Substitutions in a minibinder directed at MacB

The site on MacB, the macrolide export ATP-binding/permease protein, posed a problem of mixed chemistry. Aromatic and aliphatic side chains lay among charged ones, so a binder had to cover nonpolar surface without leaving polar groups cut off from both water and a partner.

Target sequence: MHALAGINLNLTRGSFNVVMGPSGSGKSTLLYLLGGLDWPTSGAIEVDGEAVAGMDENDLAVYRRTRIGFIFQAFNLVGSMTALENVAFPLRFAGITPAERQKRALEVLEQVGLADRVQHKPIELSGGQQQRVAIARALINNPSLILADEPTGNLDSVSGYAIMQLLSQLQQAGKTILVATHDPRMLTFASNVIYLMDGIVVSEQDYQESIQQPIIQQGGRL

Starting 64-residue binder: MLTREEIKKKAKERAEEILREKGLKVKNLRIAVGEDGDDAPVAIEFIYEESGKLKSQSFVIPRR

The predicted pose of the binder on its target:
Amino acid sequence: MHALAGINLNLTRGSFNVVMGPSGSGKSTLLYLLGGLDWPTSGAIEVDGEAVAGMDENDLAVYRRTRIGFIFQAFNLVGSMTALENVAFPLRFAGITPAERQKRALEVLEQVGLADRVQHKPIELSGGQQQRVAIARALINNPSLILADEPTGNLDSVSGYAIMQLLSQLQQAGKTILVATHDPRMLTFASNVIYLMDGIVVSEQDYQESIQQPIIQQGGRL
Amino acid sequence: MLTREEIKKKAKERAEEILREKGLKVKNLRIAVGEDGDDAPVAIEFIYEESGKLKSQSFVIPRR
């Protein structure tokens, strides 16, 4: 697996961006670089006019806390905590009081359609409901950029489409969205599409040709 | 009552235990500590590597 090299990316404010690629293409690595979870090997990445590659650890910690919301394929909820407590969790790192955390978490849970499930623990929620909790948790710090790594990968078709629609609604409300996925239904929401193959940005034509060929010619292993 | 350094140590041990149960080696382990007061559970976030990708996970540590 090659590291992402020489990628230059500028995400337009309020856009819905989709990164298409097969497993192992570098999609997750790109999201982690954008989210300040890893250092780029080379290239330049800008978010809202700020160069992420130039940040030190203190800058990255502030960037992650204030600018970025992550949504993962795995829901990553704390099983012993309610939906309300899970959504409020990130505010503990910002020193927000318990009362204020609860108030903000209730507001965000309403935004994702879970006002009636706030006291439920993850085991009491469907997969789609758990992902809505994870989305609310990603929103709690009021980030400008939402990074989603295969956000529908653990969901059935109907629940997955509902999550795509929720992400679109967040974009329409002013959030910048970037989704890494191989699900072509996500493209119906995209204002920008980035195709990745083997850690390299490729044209749409090259991408389509590579997914229609036998996997052996792509150098992959099955 | 656990001190902040004792909490960081417990957080590291717990994160390493979680990763061992997953069959993963500990790499690039970063830990953030969030506190609500003397009696509340302490919030922990850690960053780890799985299959060449960095990921994050969260849990709580009781102070008592």

The starting binder rested Ala32, Ala43, Glu45, Ser58 and Val60 on the patch around target Phe89 and Phe93. Its Leu54 lay against target Tyr32, and its Asp36 paired with target Arg101. All structures and changes in binding described here were predicted rather than measured. Each round modified the incumbent, the best design so far, and substitutions were carried forward only where stated.

In round 1, Val33→Trp/Glu45→Leu was predicted to be strongly unfavorable for MacB binding. Glu45, on strand 2, had lain against target Phe93, while Val33, on strand 1, had no steady contact. The variant could not be placed reliably. The contacts did not explain why, although the bulky tryptophan may have disturbed the binder's fold.

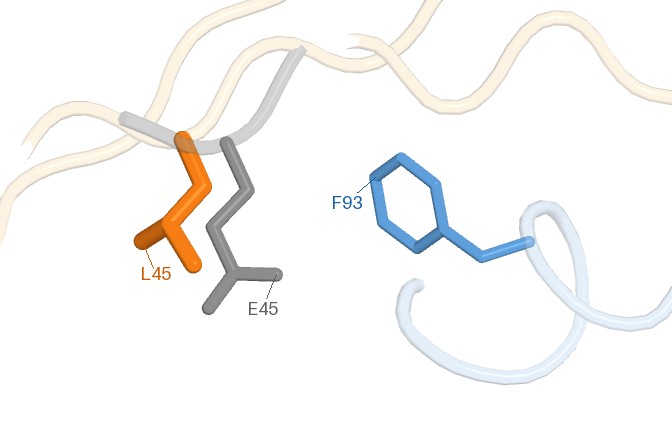
Glu45→Leu overlaid on the earlier pose near target Phe93, with the old side chain gray, the new one orange and target residues blue. Dashes in these pictures mark polar contacts in a single prediction; the text goes by what most predictions agree on, which may be fewer bonds.

Given Asp36→Ala/Glu45→His in round 2, the binder was expected to bind far worse. No dependable complex emerged. Alanine could not keep the salt bridge from loop residue Asp36 to target Arg101, a plausible cause, though the histidine may also have contributed.

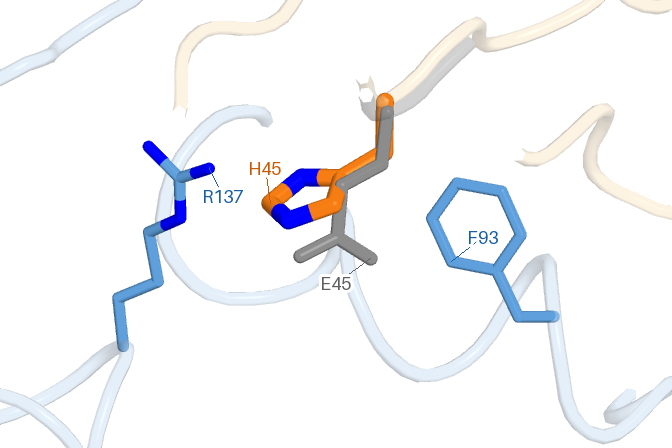
Glu45→His overlaid on the earlier pose near target Phe93 and Arg137.

Following Leu54→Phe/Lys55→Asn in round 3, predicted binding was far tighter, and this variant became the incumbent. On strand 3, Phe54 kept leucine's backbone hydrogen bond and packing with target Tyr32 and also reached target Leu37 and Asp38. Asn55 hydrogen-bonded to target Asn76, whereas lysine had lacked a steady partner, and binder Arg30 gained contacts too. The broader ring and short amide both plausibly helped, but were not tested separately.

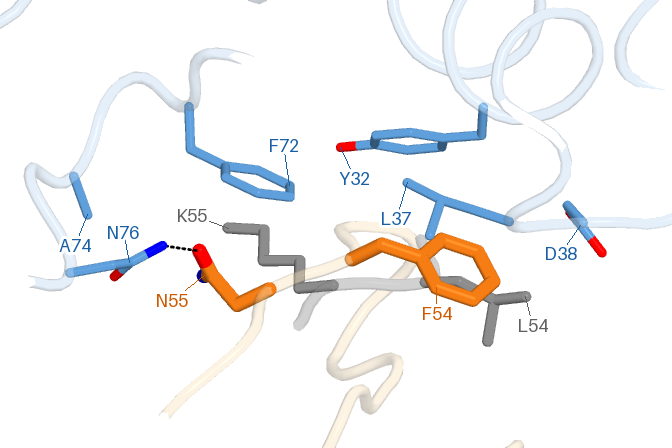
Leu54→Phe/Lys55→Asn with target Tyr32, Leu37, Asp38 and Asn76.

Round 4 evaluated Arg30→Tyr/Asp36→Glu, a far looser binder by prediction. On strand 1, Arg30 had bonded to target Glu57 and the Leu37 backbone; tyrosine instead met target Arg64 and Phe93. Glu36 lost the salt bridges that aspartate had made with target Arg92 and Arg101, suggesting that charge alone did not secure them.

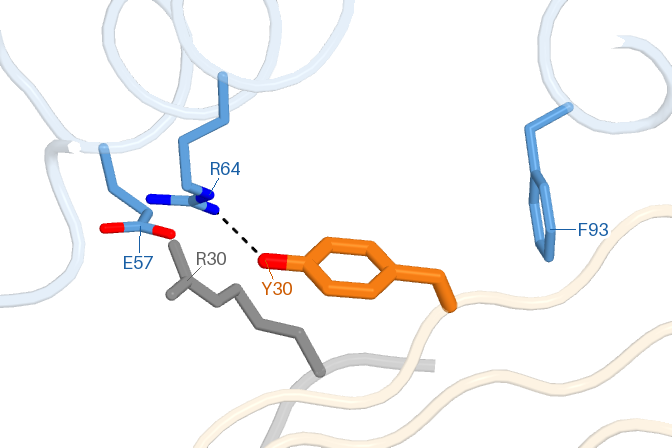
Arg30→Tyr with target Glu57, Arg64 and Phe93, the old binder overlaid on the new pose.

The prediction for Ile44→Phe/Val60→Phe in round 5 was impaired binding. Position 44, on strand 2, remained peripheral. On strand 3, Phe60 added target Met81 and Arg92 to valine's contact with Phe89, but the binder shifted and its Arg30 lost contacts with target Leu37, Trp39 and Glu57. Extra local packing may have cost fit elsewhere.

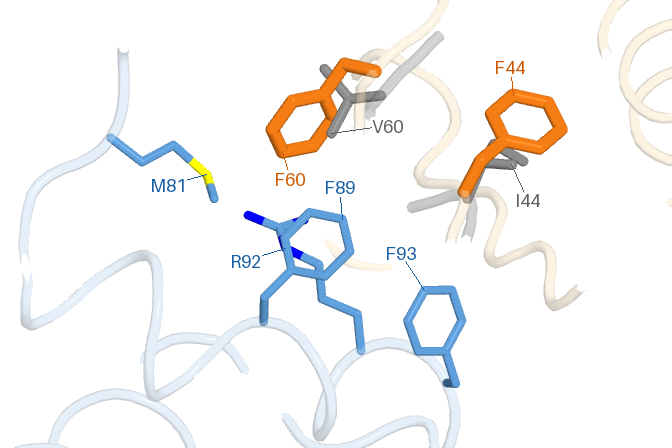
Ile44→Phe/Val60→Phe with target Met81, Phe89, Arg92 and Phe93.

In round 6, Asp39→Glu/Ala43→Met/Gly52→Lys was computed to be favorable and was carried forward. On strand 2, Glu39 formed a salt bridge with target Arg92, perhaps out of reach for the shorter aspartate. Met43 touched only target Phe93, where alanine had also met Phe89 and Arg92, and Lys52 merely grazed MacB. The binder shifted, pairing its Lys27 with target Asp38 while its Arg30 lost contacts. No single substitution could be credited.

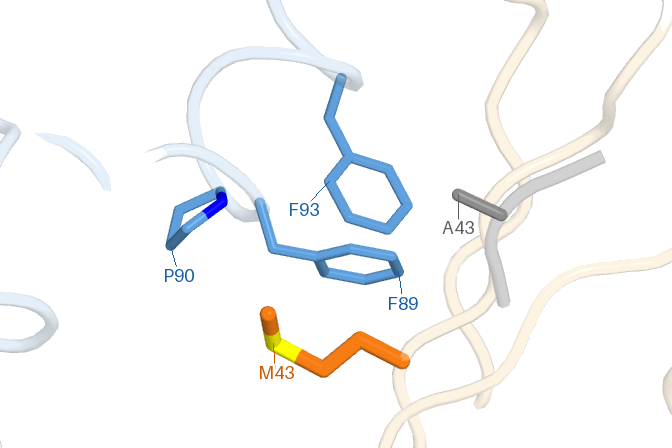
Ala43→Met with target Phe89, Pro90 and Phe93, the old binder overlaid on the new pose.

With Val33→Met/Phe54→Trp in round 7, the binder was expected to bind far worse. Val33 had only brushed target Phe93, but Phe54 had nestled among target Tyr32, Leu37, Phe70 and Phe72. The variant found no convincing placement, possibly because the indole was too large for that pocket.

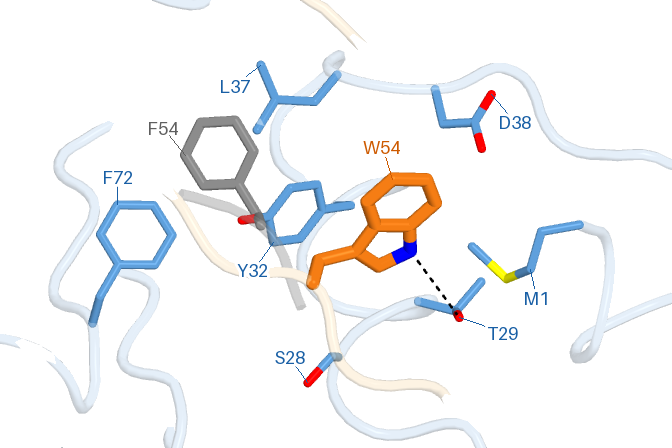
Phe54→Trp with target Tyr32, Leu37, Asp38 and Phe72.

Following Val33→Leu/Lys53→Ser in round 8, predicted binding was about as tight as before, and the incumbent stayed. Leu33, like valine, skimmed target Phe93. On strand 3, serine gave up lysine's hydrogen bond to target Ser28 and salt bridge to Asp149. Those bonds may have been worth little, or were offset by binder Arg30 regaining the target Leu37 backbone.

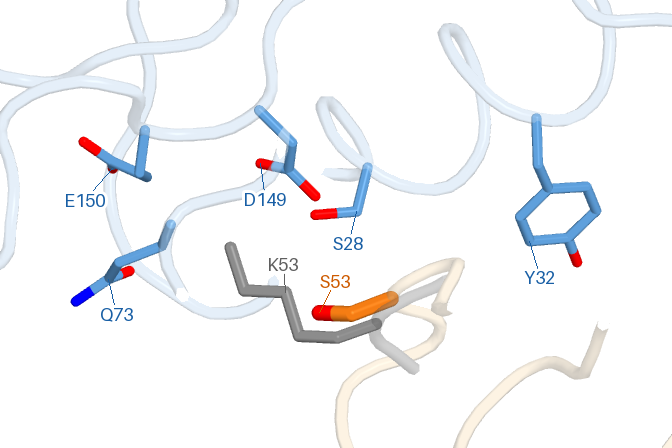
Lys53→Ser with target Ser28 and Asp149.

Round 9 tested Val33→Met/Glu39→Trp, which gave a looser predicted binder. Position 33 remained marginal, while Trp39 hardly touched target Arg92, the glutamate's former partner. Loss of that charge pair was the likelier cause, though methionine could not be excluded.

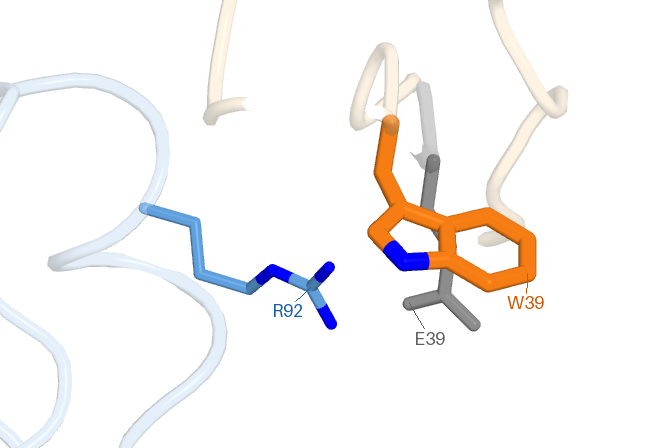
Glu39→Trp with target Arg92.

Modelling of Gly34→Ala/Asp36→Thr in round 10 indicated greatly impaired binding. In the loop, Ala34 settled against target Phe89 and Arg92, where glycine had only skimmed Phe93, but Thr36 lost both arginine salt bridges. The binder shifted and also lost its pairings with target Asp38 and Glu57, which the added packing apparently could not repay.

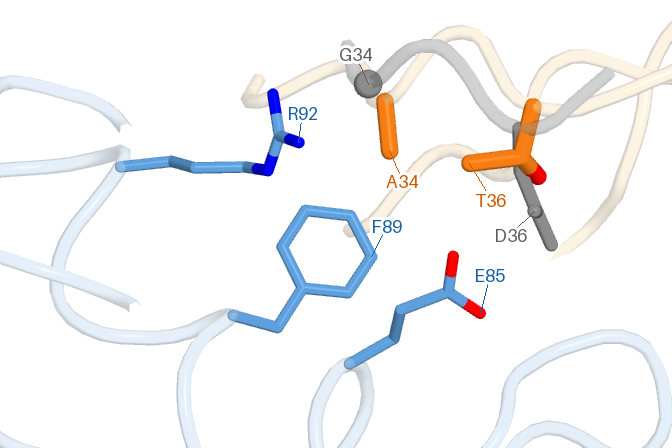
Gly34→Ala/Asp36→Thr with target Glu85, Phe89 and Arg92, the old binder overlaid on the new pose.

In round 11, Lys8→Arg/Phe54→Leu/Asn55→Lys was predicted to be strongly unfavorable. No reliable complex formed. Helical Lys8 had made no steady contact, so the likely cause was the reversal of round 3, which removed the pocket-filling ring and the amide bonded to target Asn76.

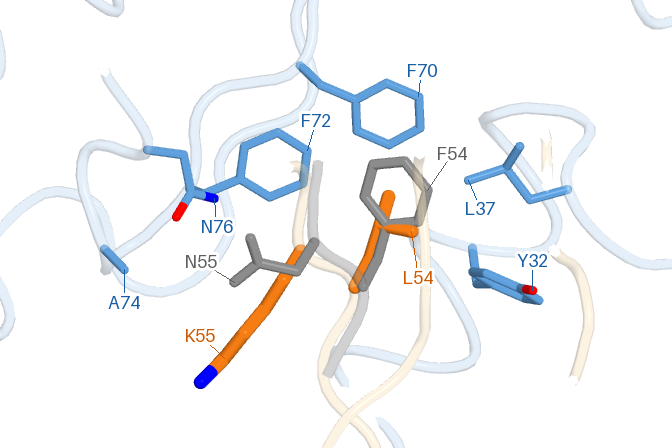
Phe54→Leu/Asn55→Lys with target Tyr32, Leu37, Phe70, Phe72 and Asn76.

Given Val33→Leu/Met43→Glu/Lys53→Ser in round 12, the binder was expected to bind far worse. It could not be positioned with confidence. Because the other two substitutions had been neutral together in round 8, the loss pointed to Glu43. A carboxylate replacing methionine against target Phe93 would presumably have to shed water with little compensation.

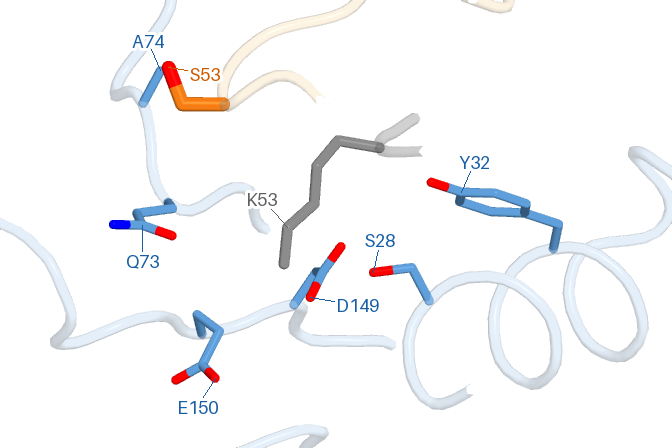
Lys53→Ser overlaid on the earlier pose near target Ser28 and Asp149.

Following Asp36→His/Phe54→Tyr in round 13, predicted binding was far weaker, with no dependable placement. Histidine removed the charge that had paired with target Arg92 and Arg101, and tyrosine brought a hydroxyl to a largely nonpolar pocket. Either could have been responsible.

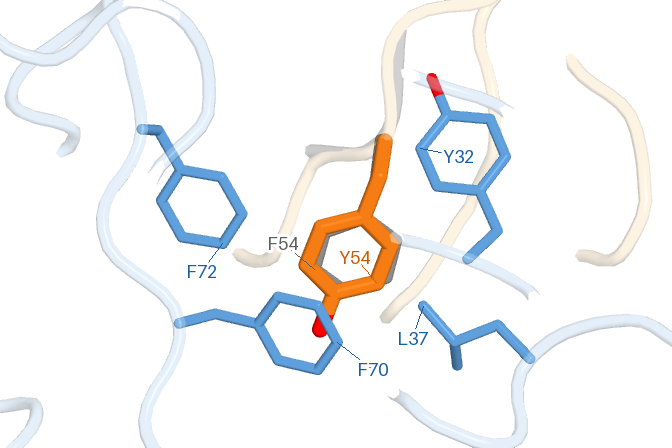
Phe54→Tyr overlaid on the earlier pose among target Tyr32, Leu37, Phe70 and Phe72.

Round 14 examined Pro41→Thr/Lys52→Asn/Lys53→Ser, modelled as a far looser binder. On strand 2, threonine lost proline's packing on target Phe93 and hydrogen-bonded to Arg92, which no longer paired with binder Asp36 or Glu39. Asn52 bonded to target Thr29 and Tyr32, but Ser53 lost lysine's bonds and binder Asn55 released target Asn76. The new hydrogen bonds seemed a poor exchange.

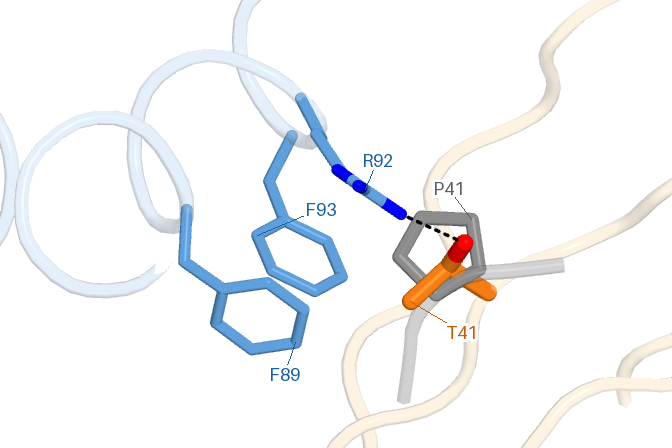
Pro41→Thr with target Phe89, Arg92 and Phe93.

The prediction for Ile7→Leu/Gly34→Ala in round 15 was improved binding, and the variant became the incumbent. Alanine's methyl group rested on target Phe93, which glycine had scarcely reached, and binder Arg30 engaged target Leu37. Helical position 7 made no steady contact either way, so Ala34 was the likelier contributor. This also implicated Thr36 in the result of round 10.

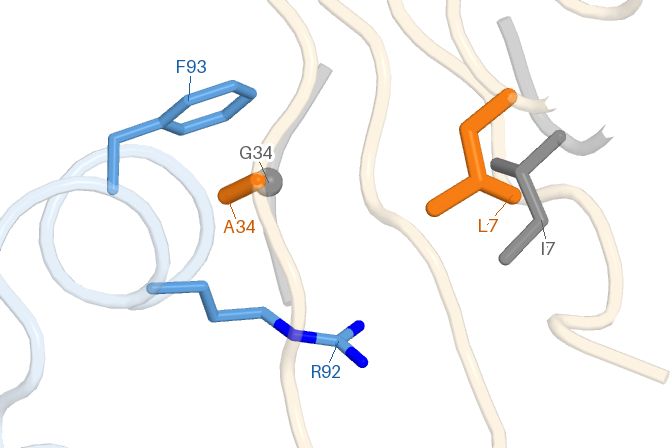
Ile7→Leu/Gly34→Ala with target Arg92 and Phe93.

In round 16, Asp36→Ala/Gln57→Phe was computed to be strongly unfavorable, yielding no trustworthy complex. Gln57, on strand 3, had lacked a steady partner, so suspicion again fell on losing the salt bridges to target Arg92 and Arg101.

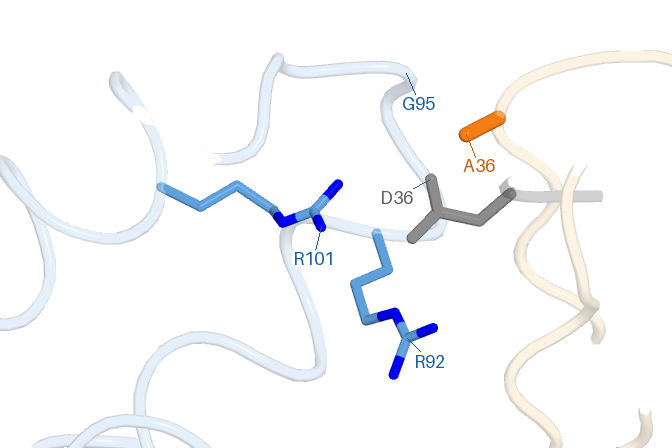
Asp36→Ala overlaid on the earlier pose near target Arg92 and Arg101.

With Glu45→Asp/Lys53→Met/Phe59→Tyr in round 17, the binder was expected to bind much like the incumbent, which stayed. Asp45 kept glutamate's salt bridge to target Arg64 and added Arg65, Met53 traded a salt bridge with target Asp149 for packing, and position 59 still only grazed target Phe89. The changes may have been minor or may have cancelled.

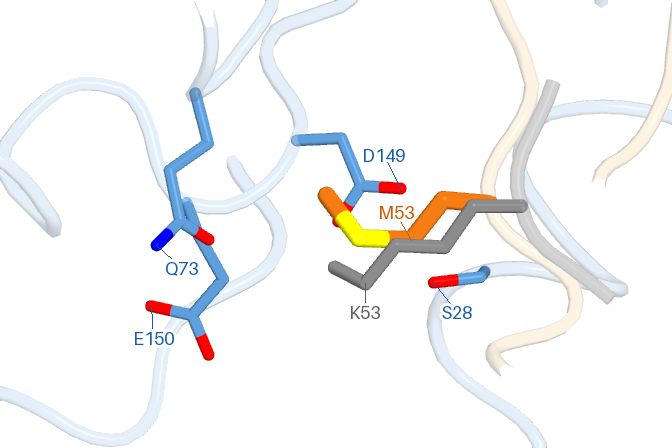
Lys53→Met with target Ser28, Gln73, Asp149 and Glu150.

Round 18 evaluated Ala32→Trp/Glu45→Trp/Asn55→Tyr, which was predicted to bind about as tightly and was not kept. On strand 1, Trp32 retained target Phe93 and added Arg65. Trp45 exchanged the salt bridge for packing on target Leu37, and Tyr55 lay against target Asn76 without the hydrogen bond. Added nonpolar contact perhaps balanced the lost polar bonds.

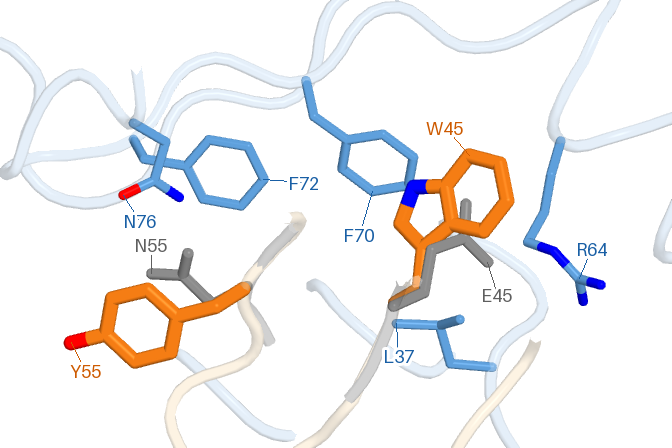
Glu45→Trp/Asn55→Tyr with target Leu37, Arg64 and Asn76.

The best design was that of round 15, carrying Ile7→Leu/Gly34→Ala/Asp39→Glu/Ala43→Met/Gly52→Lys/Leu54→Phe/Lys55→Asn. It was predicted to bind far better than the starting binder, through a confidently modelled interface.

Final sequence: MLTREELKKKAKERAEEILREKGLKVKNLRIAVAEDGDEAPVMIEFIYEESKKFNSQSFVIPRR

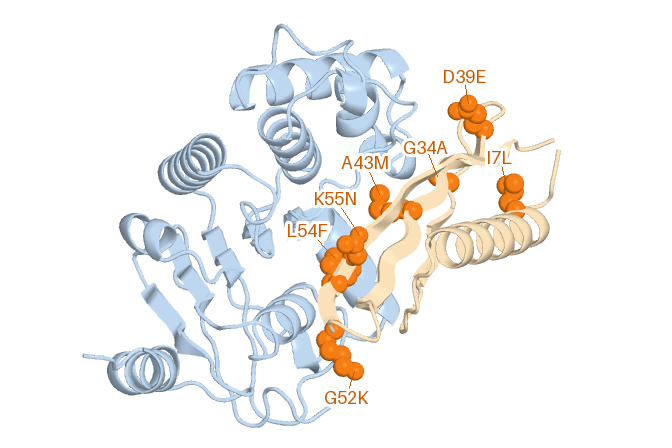
The final complex, with MacB pale blue, the binder pale orange and side chains that differ from the start as orange spheres.

Overall, the predictions favored two nonpolar contacts supported by an acidic loop. Binder Phe54 lay against target Leu37, Phe70 and Phe72, while binder Ala32, Ala34, Pro41, Met43 and Val60 covered the patch around target Phe89 and Phe93 with small or flexible nonpolar groups. Binder Asp36 paired with target Arg92 and Arg101, and binder Glu39 shared the former. Binder Arg30 and Asn55 added polar bonds to target Glu57 and Asn76, respectively. Binder positions 32, 45, 53 and 55 tolerated quite different side chains in some combinations.

The predictions argued most directly against an acid at binder position 43. They also disfavored every variant that replaced Asp36 or Phe54, even with glutamate or tyrosine, respectively, and the individual variants carrying Tyr30, Trp39, Thr41 or Phe60, although each of these substitutions came with others.